The binder covers a surface where helices run alongside beta strands in an antibiotic biosynthesis monooxygenase from Actinomycetota. It is a 121-residue nanobody, numbered sequentially rather than by an antibody scheme. All structures and binding outcomes here are computed, not measured.

Target: MDAGQAFGFLVTLEAIPGRQHDVIEFLKKARQLVEAEHGTRTWYAFRSGSTTFGIFDTFDTADDRGVHLHGEVRAALEEFGDELFSAPPVITPVEVLGSKPRT

Starting binder: DVQLVESGGGLVQAGGSLRLSCAASGFTRPTYYEYWGRQAPGKGREWVSGIYYEEEQKAYASSVKGRFTISRDNAKNTLYLQMNNLKPEDTALYYCARPAGRHIFRFRNYWGQGTQVTVSS

Predicted complex (target, then binder):
């Protein structure tokens, strides 16, 4: 059981064709912003298809998740999203059922 | 057709309490997330508290945790914010918000007009 990572978000991002490199650069900058967020336990940005990207992140508490949702990464998604994504980002709250921490 | 209306603000002395309401109309019920934000004069918007319906989870900014309680009444389609032990720093226009879609927070958020809370020292 891992109570220290009980909350998360799964984010789906669909890039405008031709803007994939810009999305990658956006995600690199988003990682830098999230490094300053004490309450964001883990954060993964990934690519799962030609234009399909995502973020999976975890939090110890619902409060920390709320801070992240209303933080600088969210603000950046709102500011630049129409330039980068062909559909609005989909943000799904998740309950983390298990994880395997690195030893 | 869709409307969010906040009420319950006012002038209160430090240490006092207020209960804010956000009545929603034109919606059948909240789908997954609603929240309170606030904006003090000359400042940006600040998230205060949110409630996730499917997870039945409540979340609070550190500045209000332990003093504020978010809740809702599904039958009345009304969101509440109980504010206790109010401080002058809590002075702000308080507003409720919810996303238009279940999983999309940016696209077509619905906002209320806000209700003013003023806390005198």

Initially, the binder's CDR1 meets target L69 and H70, CDR2 covers F7, A62, R65 and P93, and CDR3 reaches L69, R74, V90 and I91. Its framework rests on the target helix between D63 and H70. All mutations are in the binder.

## Trial 1: Aspartates in CDR2

Y52->D replaces a ring lying against target R65 and P93, and A59->D a methyl against A62. Incorporating both is predicted to reduce affinity sharply. No reliable pose emerges, perhaps because charged groups replace close packing.

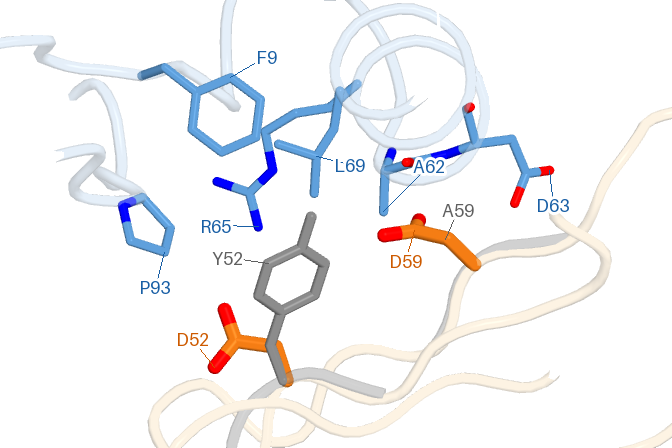
Y52->D and A59->D overlaid on the earlier pose near target A62, R65 and P93, with old side chains gray, new ones orange and target residues blue. Dashes in these pictures mark polar contacts in a single prediction; the description keeps to bonds found in a majority of the models.

## Trial 2: Aromatic to aliphatic

Y33->L removes a tyrosine that touches target L69 and hydrogen-bonds to H70, while F105->I removes a ring contacting L69, R74 and I91. Swap these in and predicted binding ends up far weaker. The binder's placement is uncertain, and either mutation could be responsible.

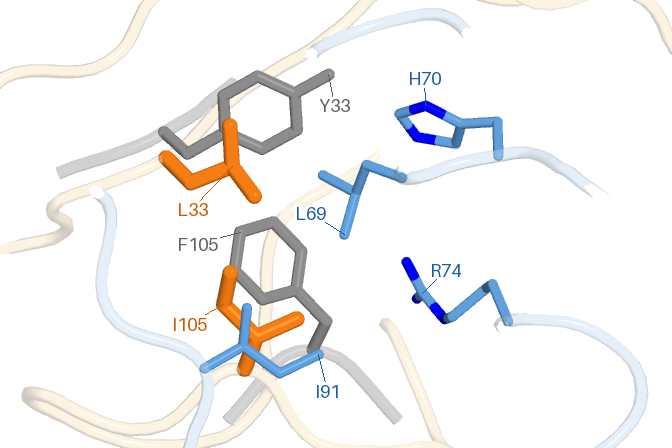
Y33->L and F105->I beside target L69, H70, R74 and I91.

## Trial 3: Rings in CDR3

I104->W changes a residue without a consistent partner, and R106->Y one that grazes target R74. The pair renders the modelled binder about as sticky as before, so the starting design remains the running best. W104 brushes target P89 and I91, and Y106 meets L77 and P88, without evident benefit.

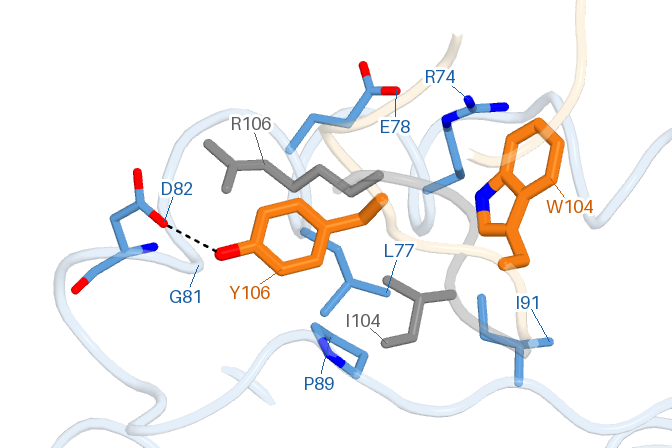
I104->W and R106->Y near target R74, L77, P89 and I91.

## Trial 4: Charges at 52 and 106

Y52->R replaces the ring against target R65 and P93, and R106->D reverses a charge near R74. Here the mutations greatly lower predicted binding. No dependable pose results; repulsion between the new arginine and target R65 may contribute.

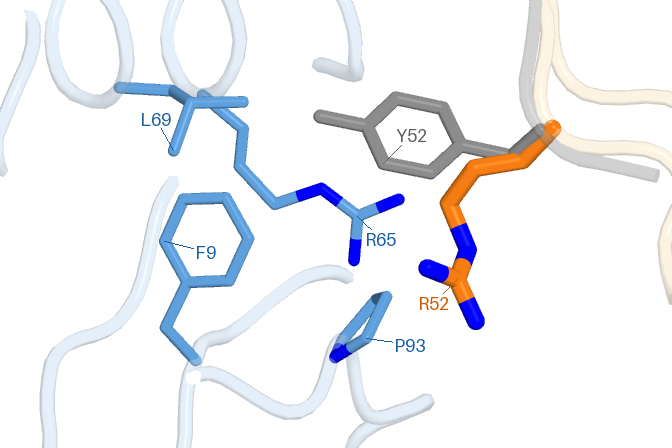
Y52->R superimposed on the earlier pose, near target R65 and P93.

## Trial 5: A serine and two isoleucines

Q57->S shortens a side chain resting on target F7. F105->I replaces the ring against L69, R74 and I91, and F107->I changes a residue with no stable contact. This sequence is predicted to bind more tightly and becomes the running best.

Binder I105 lies against target L69, I91 and P93 and forms a backbone-to-backbone hydrogen bond with I91. I107 meets target R74, L77, E78 and P89, with a backbone hydrogen bond to R74. Binder Y32 now reaches P93, while S57 only skims F7, A62 and R65. Smaller hydrophobic side chains may let CDR3 settle between helix and strand, although no mutation is isolated. That F105->I is tolerated here casts suspicion on Y33->L in trial 2.

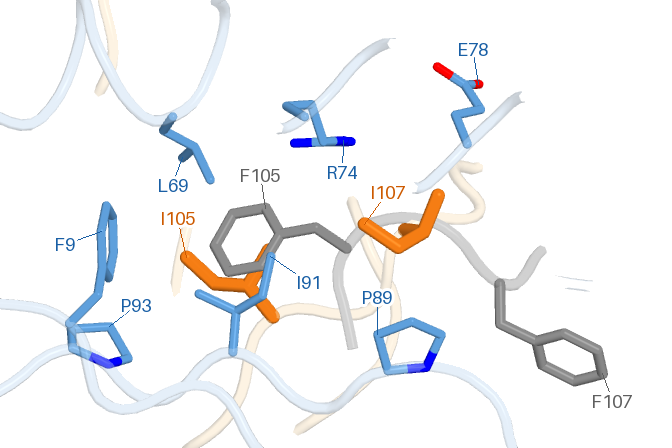
F105->I and F107->I near target L69, R74, P89 and I91, with the old binder overlaid on the new pose.

## Trial 6: Polar substitutions in two loops

Y52->R removes the ring on target R65 and P93, and E55->D shortens a residue touching F7 and salt-bridging R65. I105->T adds polarity against L69, I91 and P93. Incorporating all three is expected to reduce affinity severely. The pose is unresolved, plausibly because packing and charge pairing suffer together.

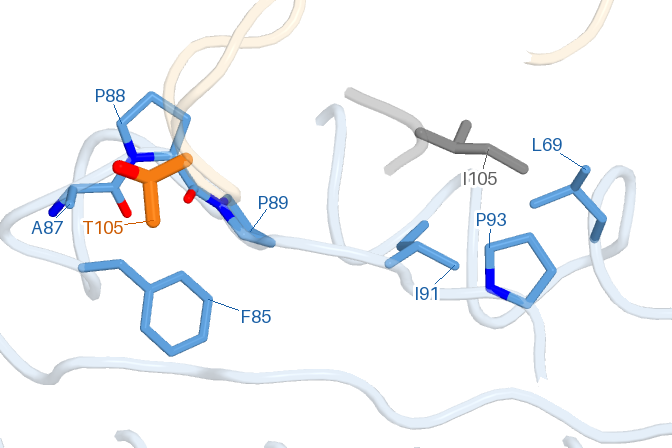
I105->T overlaid on the earlier pose, near target L69, I91 and P93.

## Trial 7: Valine and leucine

Y32->V trims a residue touching target P93, and I107->L moves a side-chain branch against R74, L77, E78 and P89. Swap these in and the design ends up a stronger predicted binder, becoming the running best. Both residues keep their partners, though the backbone hydrogen bond to target R74 disappears. The contacts do not explain the gain.

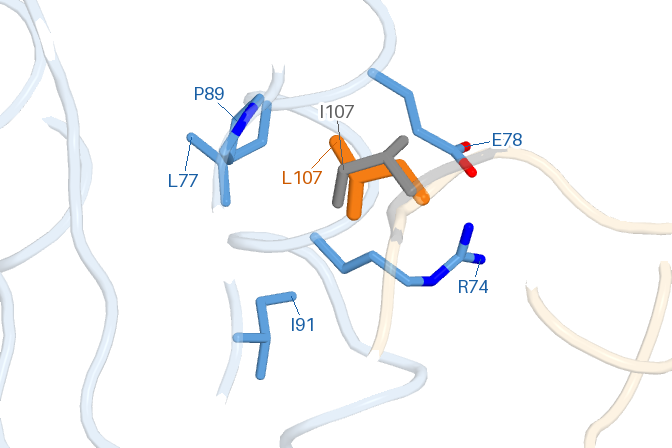
I107->L among target R74, L77, E78 and P89.

## Trial 8: The polar set on a new background

Y52->R, E55->D and I105->T again alter the ring on target R65 and P93, the salt bridge to R65, and the packing against L69, I91 and P93. They render the modelled binder far less sticky than the running best. No reliable pose forms, so binder V32 and L107 apparently cannot compensate.

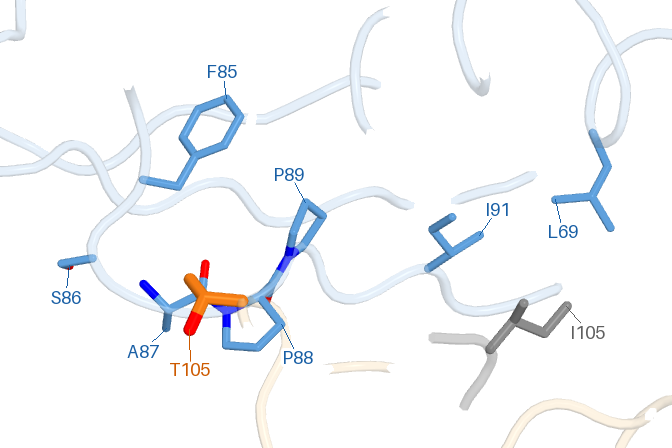
I105->T superimposed on the earlier pose, near target L69, P89 and I91.

## Trial 9: Asparagine and tyrosine

Y52->N shrinks the residue covering target R65 and P93, while R106->Y changes one skimming P88, P89 and V90. Here the pair lowers predicted binding. Y106 keeps those light contacts, but N52 only grazes its partners, making lost ring packing the likelier cause.

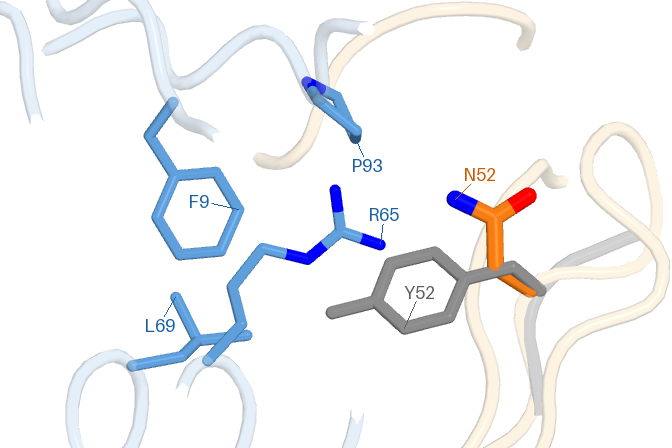
Y52->N beside target F9, R65, L69 and P93.

## Trial 10: Size at 59, branching at 105

A59->Y enlarges the residue facing target A62, and I105->L reshapes the one against L69, I91 and P93. The resulting sequence is predicted to bind much more loosely. Its placement is uncertain; tyrosine may crowd the helix, or leucine may fit the strand poorly.

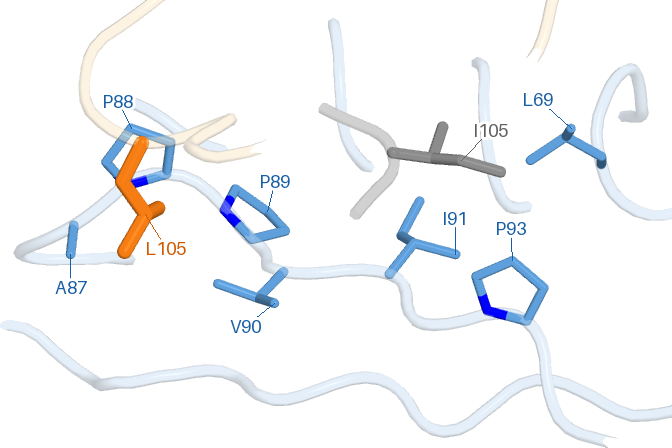
I105->L overlaid on the earlier pose, near target L69, I91 and P93.

## Trial 11: Changes across CDR1 and CDR2

E34->M alters a residue lacking a regular target partner, Y52->S removes the ring on target R65 and P93, and S57->E adds charge near F7, A62 and R65. Incorporating them is expected to cut affinity steeply. No trustworthy pose remains, though the loss fits the other replacements of binder Y52.

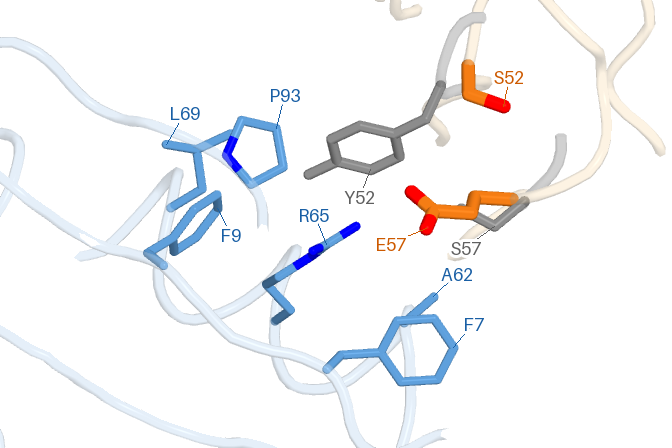
Y52->S and S57->E placed on the earlier pose, near target F7, R65 and P93.

## Trial 12: Two tyrosines and a glutamate

Y33->F deletes a hydroxyl from the residue that touches target L69 and hydrogen-bonds to H70. Y35->L replaces a ring against H70, and E55->D shortens the salt-bridge partner of R65. Swap these in and predicted binding ends up much weaker. The pose is unresolved, possibly reflecting a poorer hold on the helix.

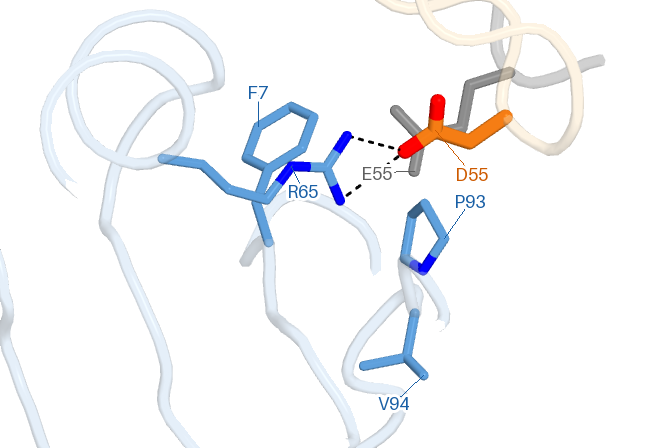
E55->D near target F7, R65, P93 and V94.

## Trial 13: Aspartates at 52 and 107

Y52->D replaces the ring on target R65 and P93, and L107->D the leucine against R74, L77, E78 and P89. Together they render the modelled binder far less sticky. D52 merely brushes its partners, and D107 has no lasting contact. Binder I104 moves from target V90 to L69, while I105 leaves L69 for R74 and L77 and loses its backbone bond to I91. Despite the nearby target arginines, negative charge seems a poor substitute for packing.

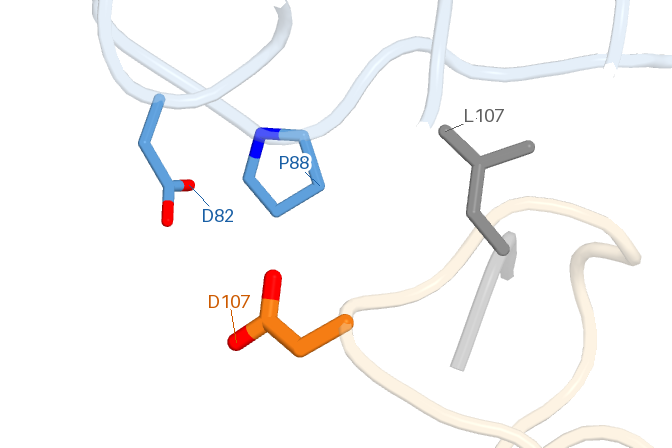
L107->D with target D82 and P88, the old binder overlaid on the new pose.

## Trial 14: Moving a CDR2 charge

E55->F removes the salt bridge to target R65, S57->E lengthens a residue skimming F7, A62 and R65, and A59->F adds bulk against A62. Here predicted binding falls sharply. E57 takes over the salt bridge and touches target F7, F55 grazes R65, and F59 spreads across A62, D63 and G66. These contacts leave the loss unexplained, though bulk at 59 may be costly.

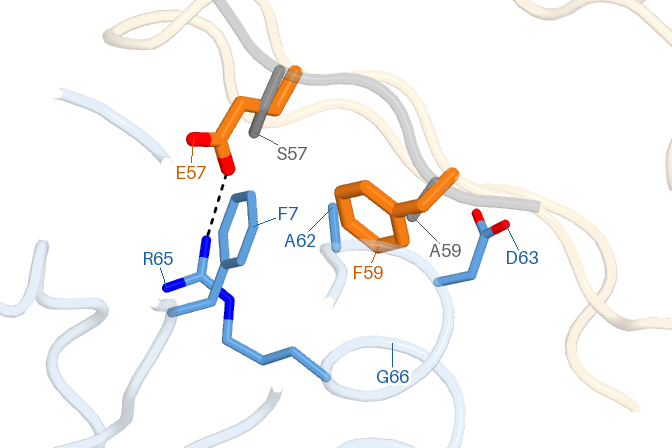
S57->E and A59->F beside target F7, A62, D63, R65 and G66.

## Trial 15: Three charged replacements

Y52->R and E55->D alter the ring and the salt bridge on target R65, while R108->E reverses a charge with no stable target contact. This sequence is predicted to bind far more loosely. As with every variant carrying binder R52, no reliable pose emerges, consistent with repulsion from target R65.

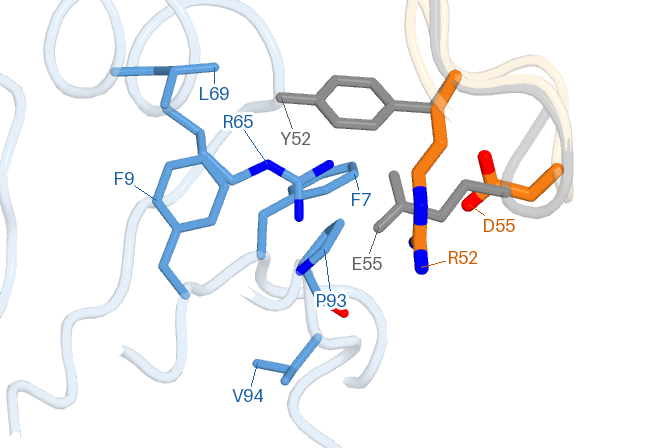
Y52->R and E55->D overlaid on the earlier pose, near target F7, R65 and P93.

## Trial 16: Asparagine and leucine

A59->N changes the contact with target A62, and I104->L the contact with V90. Incorporating both is predicted to reduce affinity. N59 still touches A62, but the pose shifts. Binder L104 takes over target L69, I91 and P93, while I105 moves to R74, L77 and E78. Losing its backbone bond to target I91 may outweigh a new one to R74.

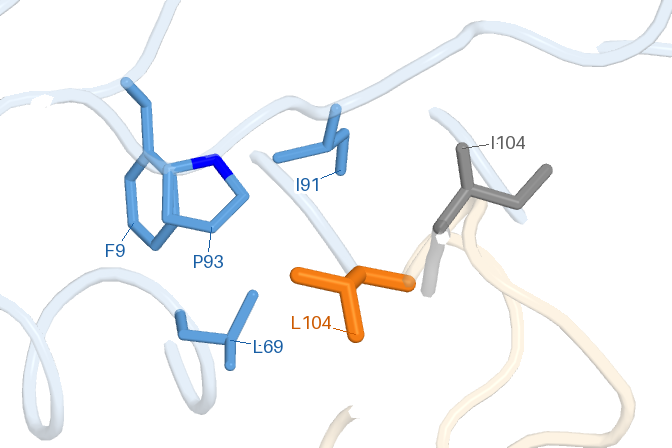
I104->L near target L69, I91 and P93, with the old binder superimposed on the new pose.

## Trial 17: Bulk and an amide

A59->L and I104->W enlarge residues against target A62 and V90, and L107->N puts an amide where leucine meets R74, L77, E78 and P89. Swap these in and expected binding ends up far weaker. With no dependable pose, crowding and lost hydrophobic contact both remain possible causes.

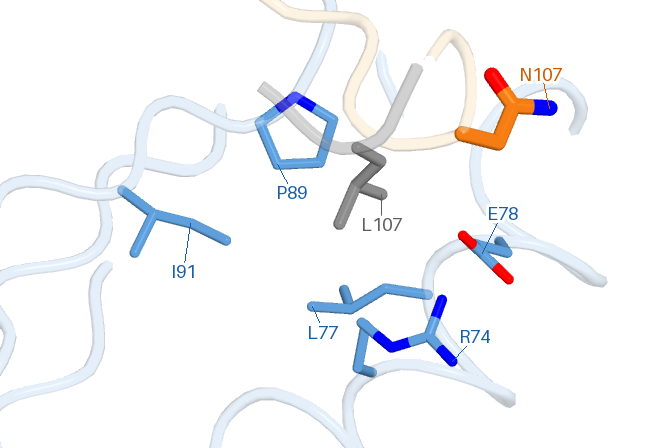
L107->N placed on the earlier pose, near target R74, L77, E78 and P89.

## Trial 18: Paired leucines

A59->L and I104->L alter the residues against target A62 and V90. They render the modelled binder much less sticky, leaving its placement uncertain. Only position 59 differs from trial 16, where the loss is milder, suggesting that leucine fits there less well than asparagine.

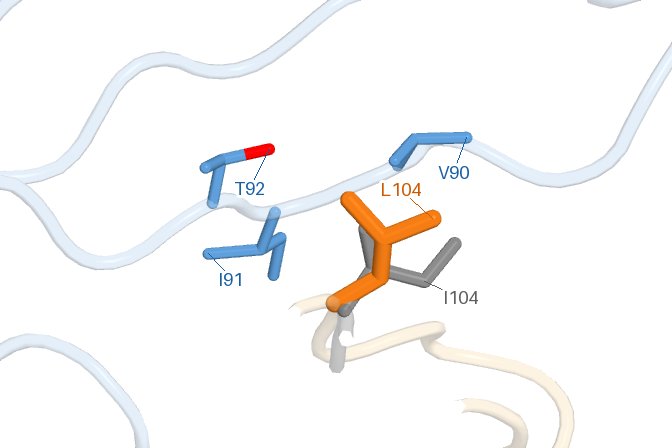
I104->L beside target V90, I91 and T92.

## What the predictions favor

The overall best design comes from trial 7. It carries Y32->V, Q57->S, F105->I and F107->L, and is predicted to bind far better than the starting design, with a confidently modelled interface.

Final binder: DVQLVESGGGLVQAGGSLRLSCAASGFTRPTVYEYWGRQAPGKGREWVSGIYYEEESKAYASSVKGRFTISRDNAKNTLYLQMNNLKPEDTALYYCARPAGRHIIRLRNYWGQGTQVTVSS

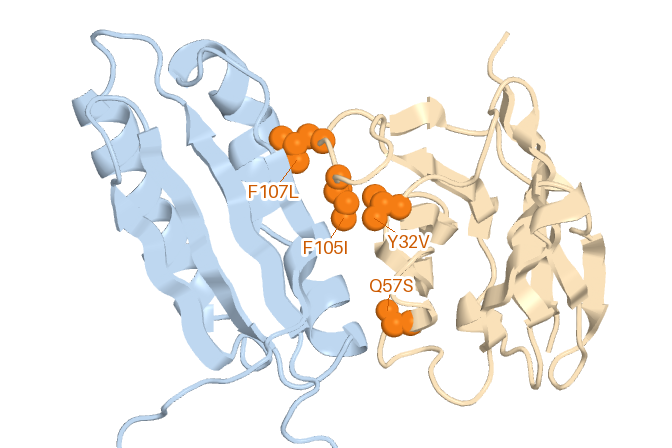
The final complex, with the target pale blue, the binder pale orange and side chains that differ from the start as orange spheres.

The predictions favor medium-sized aliphatic side chains in CDR3: I104 on target V90, I105 against L69, I91 and P93 with a backbone bond to I91, and L107 against R74, L77, E78 and P89. In CDR2 they favor tyrosine at 52 over target R65 and P93, glutamate at 55 paired with R65, and a small residue at 59 facing A62. Binder Y33, Y35 and W47 surround target H70, while binder Y60 and K65 engage D63, although the framework positions are untested.

Designs fare worse in the predictions when they replace the ring at 52, alter E55, enlarge A59 or put polar residues at 105 or 107. Because these mutations always come in combinations, each preference is an inference from recurring patterns.